Minibinder design against a DUF6950 domain-containing protein from Alteromonadales

Target sequence: MRKINWATALTRLILDNMDRPFEWGKFDCCLFAADAVQLITGQDYAAPFRGTYTTQLGAARSLKRYGAGTIQATLNAQLGPPHEVGYLSDGDLCLVETDQGDTAAIFQSNAIWTPGPTGLLPIHTPPKAVWRL

Starting binder sequence: SKEALKKILKNEELNLSFALKLFQSLANLGVDGKILKAAAKKLEVLQKEGVSLEEQKETIKKYFPKKYHKEIDKQWKKFEKEVEKRLQ

The two are predicted to dock like this:
């Protein structure tokens, strides 16, 4: 069940963080996507992981210890299997395969958003999995 | 009417939707996130004051090199059409 003002809140989250660079354990693909999901649904799927890592290796260890081993397996456990959708819609949680590995992101305003090295990046690669919240 | 226009120009949902579309288009052209954030903060102030769309556009254009001004003009033209539609 979505919060009443979720679309405005999500848009503000993206605009407020346009200059915020990727940082493991604080503002990474999983935590940004979790912040977005929390704004939309009120639930924080990343609660078990917050404060548990500060590096890429630490993130992988956290997924094994507190999650289901991988980003997709953890999302499946938290949100159920990916949804079959005919098109992307604002607020969709996306998993995108990149050369950096699986990347969690959020669809808003005809782009898929995730933290990049110098700020939020709009991704245009089709997602491999979608959860409609 | 003048009051109807001012109310529309202060509409938060409309303004945030437009702001994201604008700054997404500029991000796609390679504009740095720090410039986008600074311009977004200024745009929010102008929107809360309800200044004219022309004043908003000309003020925001000052944050960006001239090569981006055509895209900015295009985005404000689309927004002007949306505002006109809501006035009807």
């Amino acid at each position: 069940m979505r919060k009443i003002n979720w679309a405005t809140a999500l848009t503000r989250l993206i605009l407020d963080n346009m200059d915020r660079p990727f940082e493991w354990g604080k503002f990474d693909c999983c935590l940004f996507a979790a912040d977005a999901v929390q704004l939309i649904t009120g639930q924080d799927y990343a609660a078990p992981f917050r404060g548990t890592y500060t590096t890429q290796l630490g993130a992988a260890r956290s997924l094994k210890r507190y999650g289901a081993g991988t980003i997709q397996a953890t999302l499946n456990a938290q949100l159920g299997p990916p949804h079959e959708v005919g098109y992307l819609s604002d607020g969709d949680l996306c998993l995108v395969e990149t050369d950096q590995g699986d990347t969690a992101a959020i669809f808003q305003s005809n782009a898929i958003w995730t933290p990049g090295p110098t700020g939020l990046l709009p991704i245009h690669t089709p997602p491999k999995a979608v959860w409609r919240l | 009417s003048k009051e109807a226009l001012k109310k529309i120009l202060k509409n938060e949902e409309l303004n945030l939707s437009f702001a994201l579309k604008l700054f997404q288009s500029l991000a796609n052209l390679g504009v740095d996130g720090k410039i986008l954030k600074a311009a977004a903060k200024k745009l929010e102030v102008l929107q809360k004051e309800g200044v004219s769309l022309e004043e908003q556009k000309e003020t925001i254009k000052k944050y960006f090199p001239k090569k981006y001004h055509k895209e900015i003009d295009k985005q404000w033209k689309k927004f002007e059409k949306e505002v006109e539609k809501r006035l009807q």

All structures and binding outcomes here are computer predictions, and none has been measured.

1. Against the starting design, which is the first reference, E12D/L20V is computed to be strongly negative for binding. Originally, binder E12 forms a salt bridge with target R12, and L20 rests against target T11, I14, S109 and W113. The mutant has no reliable pose. Both replacements are shorter and may fall short of these partners.

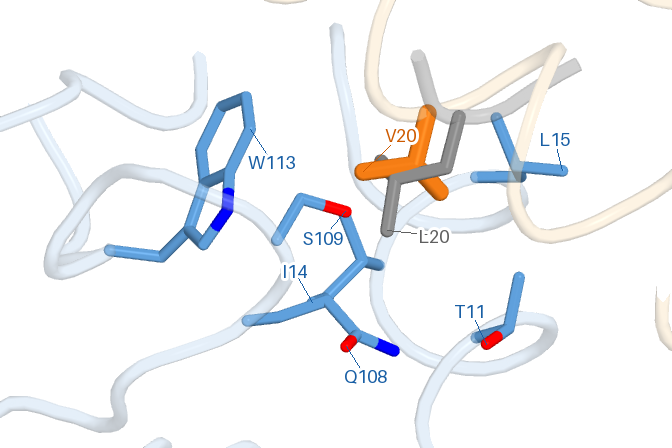
L20V near target T11, I14, S109 and W113, with the old side chain gray, the new one orange and target residues blue. These views use one predicted model apiece and draw its polar contacts as dashes; the description keeps to bonds found in a majority of the models.

2. Introducing N11D/K37R is predicted to raise binding. Binder loop position 11 makes no stable contact either way. In helix 3, R37 keeps lysine's packing on target D16 and D19 and its hydrogen bond to the D16 backbone, but the salt bridge moves from D19 to D16. Binder L20 also gains target Q108. Either mutation could be responsible, and both enter the reference.

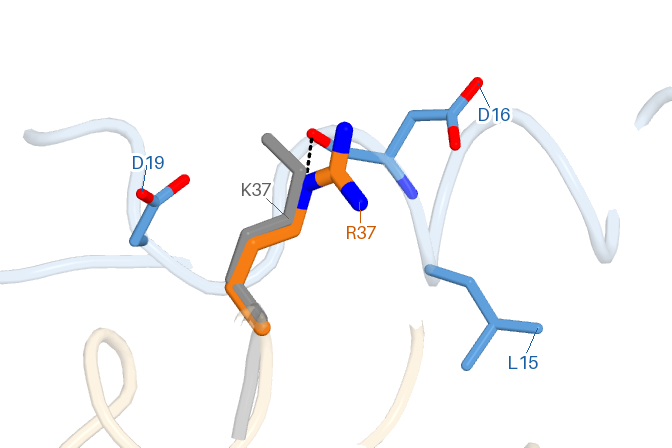
K37R beside target L15, D16 and D19.

3. Following L36F, the binder is expected to bind much less tightly than the reference. L36, in helix 3, leans on target M18, whereas the mutant cannot be placed with confidence. Phenylalanine is also hydrophobic, so its larger, rigid ring is the likely problem.

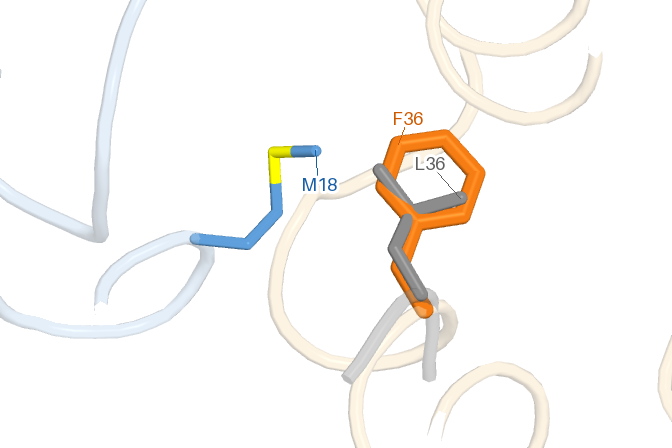
L36F with target M18.

4. L16A yields a binder modelled to grip the target far less firmly. L16, in helix 2, contacts target T11, and with alanine no dependable pose emerges. A methyl group probably cannot cover the surface that leucine buries.

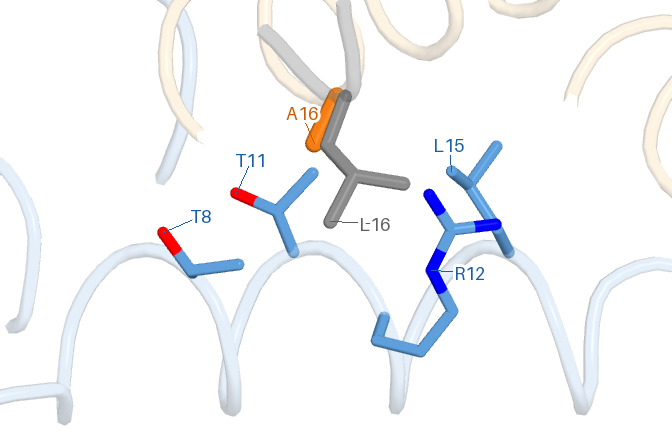
L16A near target T8, T11, R12 and L15.

5. The A19G mutant's affinity is estimated to be far lower than the reference's. Both residues only graze target L15, though binder L20 loses target Q108. Contacts explain little here, but glycine's flexibility may destabilize helix 2.

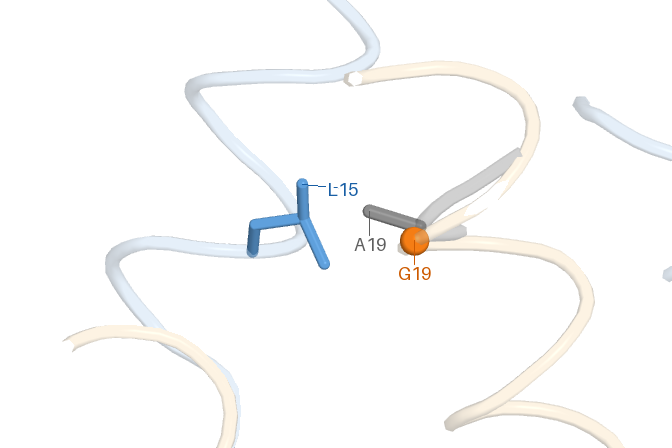
A19G with target L15.

6. L20Q/A27M is computed to be strongly negative for binding. In the reference, L20 nestles among target T11, I14, L15, Q108, S109 and W113, and A27 meets target P122. The mutant finds no convincing pose. A polar amide may suit the largely hydrophobic patch poorly, or methionine may crowd the proline.

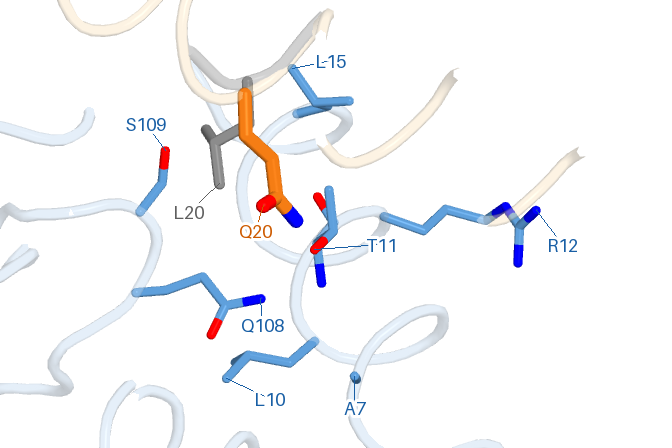
L20Q near target T11, L15, Q108 and S109, with the mutant laid onto the earlier design's pose.

7. Introducing K34E/R37Y is predicted to lower binding sharply. Binder K34 brushes target D19, while R37 engages both target D16 and D19. The mutant's placement is uncertain. Removing positive charge and adding negative charge opposite these aspartates is plausibly unfavorable.

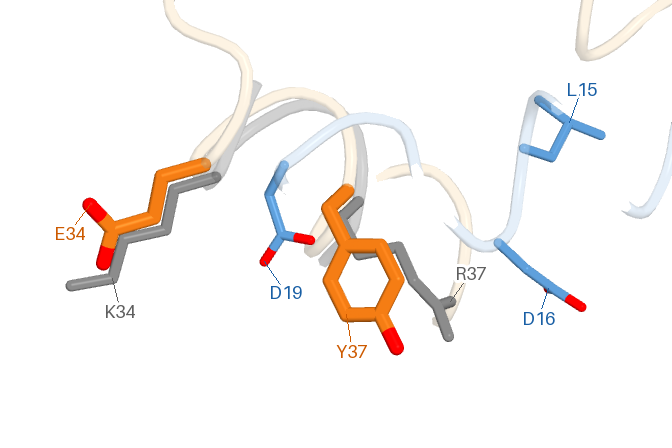
R37Y and K34E near target L15, D16 and D19.

8. Following Q24S, the binder is expected to bind more tightly. In helix 2, Q24 lies against target A111 and W113, and serine keeps only W113. Binder A27 gains that tryptophan as L20 loses it, and N28 loses its hydrogen bond to target H124. These contacts do not readily explain the improvement. The mutant becomes the reference.

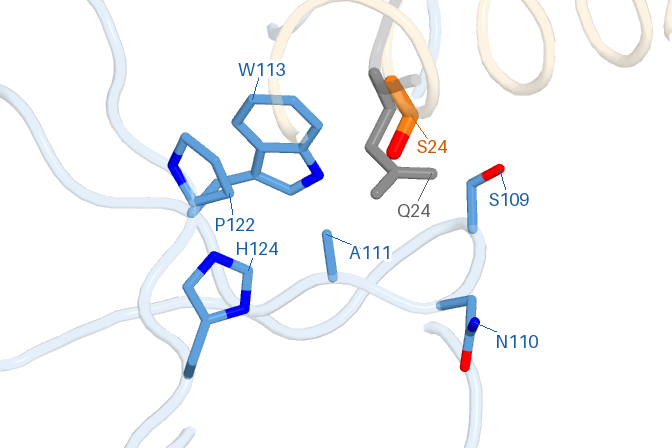
Q24S near target N110, A111, W113 and H124.

9. L16A/A40Q yields a binder modelled to grip far less firmly. Binder L16 contacts target R12 in this reference, but alanine only skims T11, R12 and L15. Q40 reaches target L15, where A40 had no stable partner. Binder R37 shifts its hydrogen bond from the target's D16 backbone to that of L15 and picks up M18, which F23 loses. The new contacts apparently cannot replace the leucine.

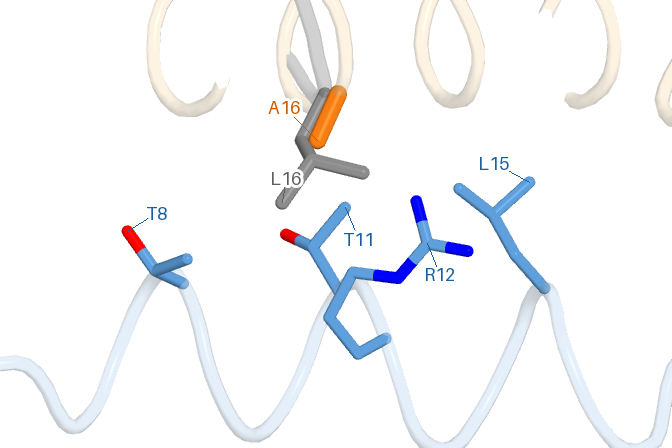
L16A beside target T8, T11, R12 and L15.

10. The A19F/G33H mutant's affinity is estimated to be far below the reference's. Binder A19 sits just within reach of target L15, and G33 of target M18 and D19. No reliable pose remains after the change, suggesting that at least one site lacks room for a ring.

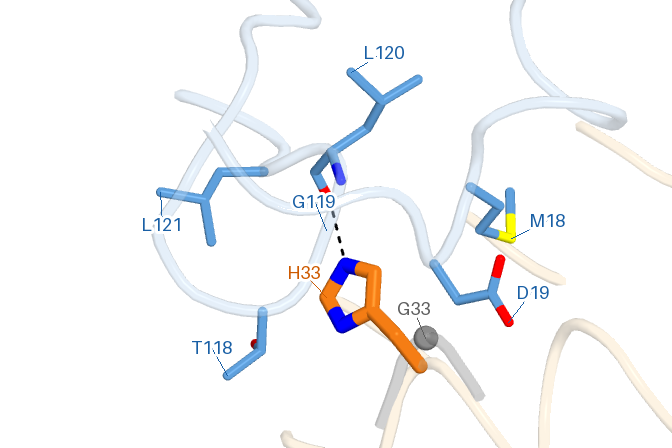
G33H near target M18, D19 and L120.

11. E13A/A27Q is computed to be strongly negative for binding. Binder position 13 grazes target T8 either way. Q27 keeps alanine's contact with target P122, gives up W113 and hydrogen bonds to the L120 backbone. Binder E12 gains target T8, L20 trades Q108 for W113, and L36 loses M18. The longer glutamine may unsettle the packing, though E13A could contribute.

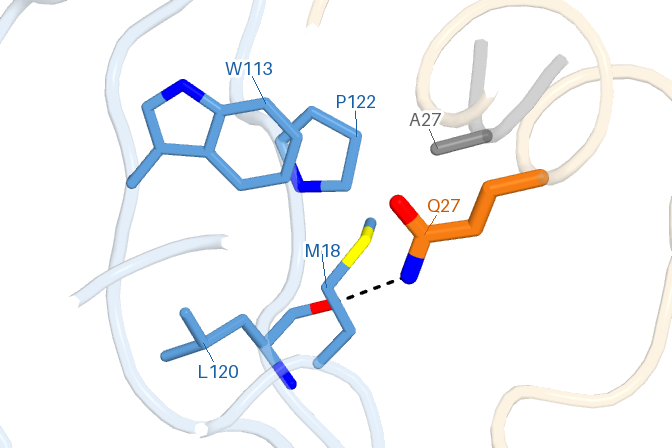
A27Q near target W113, L120 and P122.

12. Introducing F23I/K34Y is predicted to lower binding substantially. In helix 2, I23 touches target M18 as phenylalanine does, while Y34 lacks lysine's faint contact with target D19. Binder S24 gains a hydrogen bond to the target's S109 backbone, and R37 a salt bridge to D19. The contacts do not account for the drop.

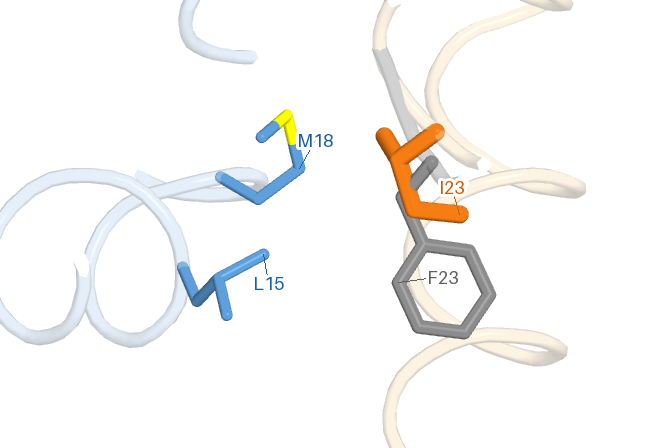
F23I beside target L15 and M18.

13. Following A19Y/F23Y, the binder is expected to bind much less tightly. The reference has A19 close to target L15 and F23 against target M18, but the mutant has no trustworthy pose. Extra bulk at position 19, or a hydroxyl in nonpolar surroundings at 23, could be responsible.

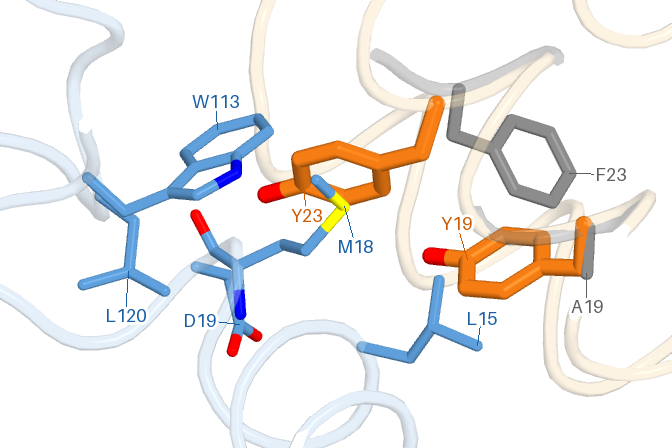
F23Y and A19Y near target L15 and M18, with the mutant laid onto the earlier design's pose.

14. L20H/A27V yields a binder modelled to grip far less firmly. Binder L20 fits against target T11, I14, L15, Q108 and S109, and A27 against W113 and P122. The mutant cannot be positioned confidently. Histidine may be too polar, and valine bulkier and less suited to a helix than alanine.

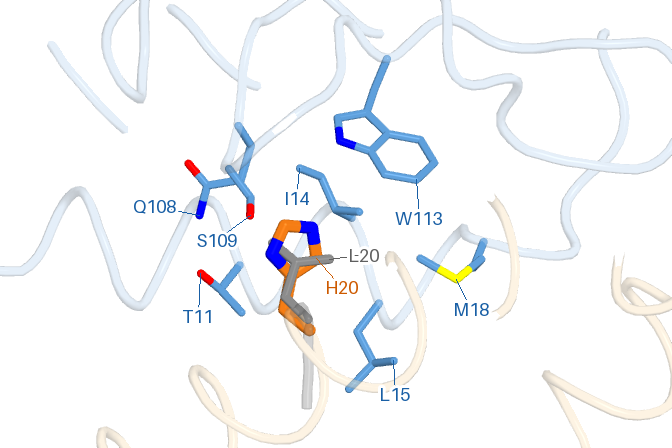
L20H among target T11, I14, L15 and W113.

15. The F23L/R37K mutant's affinity is estimated to be lower than the reference's. L23 retains target M18, K37 moves the salt bridge from target D16 back to D19, and binder S24 gains a hydrogen bond to the target's S109 backbone. Leucine may fill the space less well than phenylalanine, but the mutations' effects are not separated.

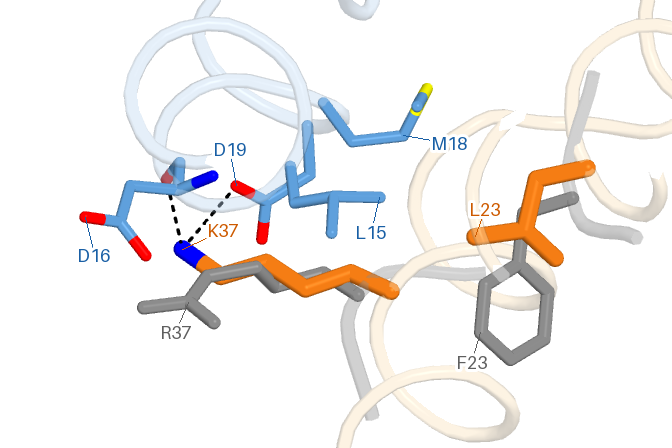
R37K and F23L near target D16, M18 and D19.

16. L20I/F23W is computed to be strongly negative for binding. I20 keeps leucine's partners except target Q108, and the ring at binder position 23 swaps target M18 for L15. Binder S24 and N28 gain hydrogen bonds to the backbone of target S109 and N110, respectively. Hydrophobic fit seems to matter more than these added bonds.

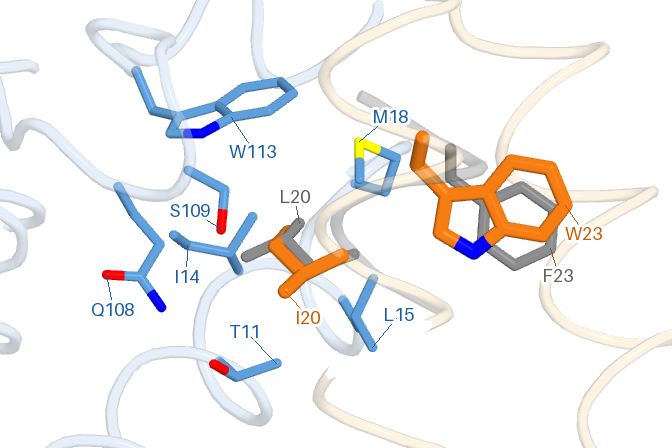
L20I and F23W near target I14, L15, M18 and Q108.

17. Introducing S24E/R37K is predicted to raise binding. E24 extends serine's contact with target W113 to N110 and A111, and K37 bridges to target D19 instead of D16. Binder N28 regains its hydrogen bond to target H124, while L20 loses L15, F23 loses M18 and A27 loses W113. Glutamate's reach may help, although it is not tested alone. Both mutations enter the reference.

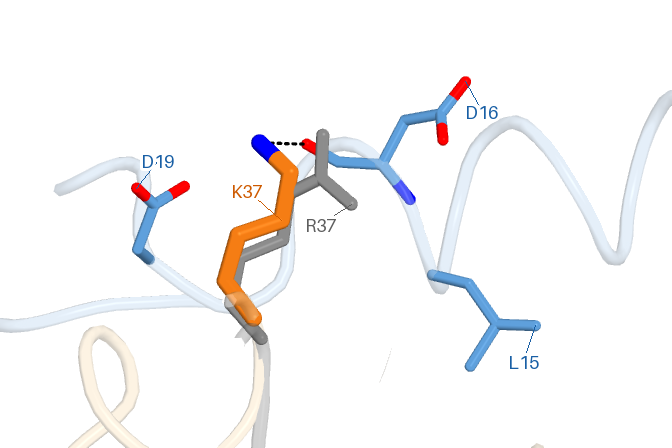
R37K beside target L15, D16 and D19.

18. Following N28M/K37R, the binder is expected to bind about as tightly as the reference. M28 replaces the hydrogen bond to target H124 with packing on H124 and P122, and R37 returns the salt bridge to target D16. Binder A19 gains target L15, F23 regains M18, and E24 hydrogen bonds to the A111 backbone. The additional contacts bring no clear benefit, and the reference stays.

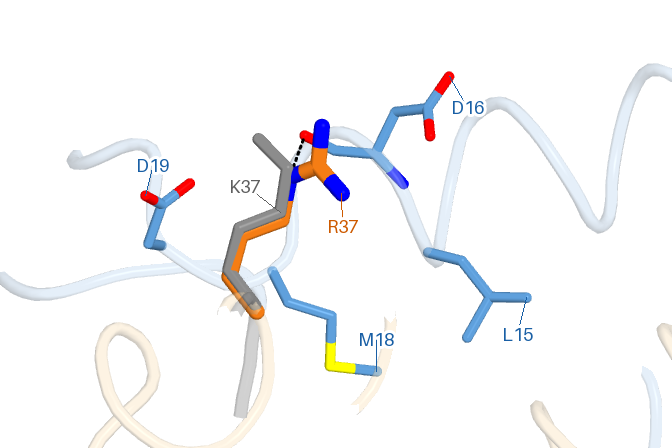
K37R near target D16, M18 and D19.

The best design is mutant 17, which differs from the start by N11D/Q24E. It has a confidently modelled interface and is predicted to bind far better than the starting design.

Final binder sequence: SKEALKKILKDEELNLSFALKLFESLANLGVDGKILKAAAKKLEVLQKEGVSLEEQKETIKKYFPKKYHKEIDKQWKKFEKEVEKRLQ

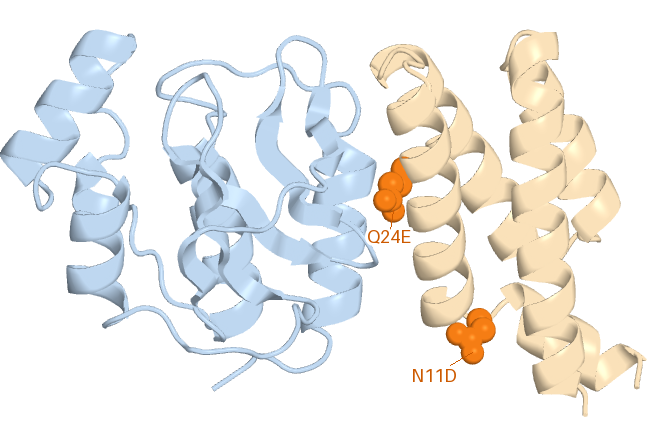
The final complex, with the target pale blue, the binder pale orange and side chains that differ from the start as orange spheres.

The predictions favor a closely fitted hydrophobic center on binder helices 2 and 3: L16 against target T8, T11 and R12, L20 against T11, I14, Q108, S109 and W113, and L36 against M18. Alanine is preferred at binder positions 19 and 27, and phenylalanine at 23. The evidence at 20, 23 and 27 comes only from paired mutations.

Around this center, the favored design places E12 and E44 opposite target R12, and a positive residue, lysine or arginine, at 37 opposite target D16 and D19. Binder position 24 accepts serine or glutamate by target W113, with glutamate in the best design. N28 hydrogen bonds to target H124, though methionine appears tolerable there.

The predictions argue against shortening L16, enlarging L36 or putting glycine at 19. Less directly, they disfavor polar or beta-branched residues at 20, bulk at 19, 27 or 33, and loss of positive charge facing the target's aspartates.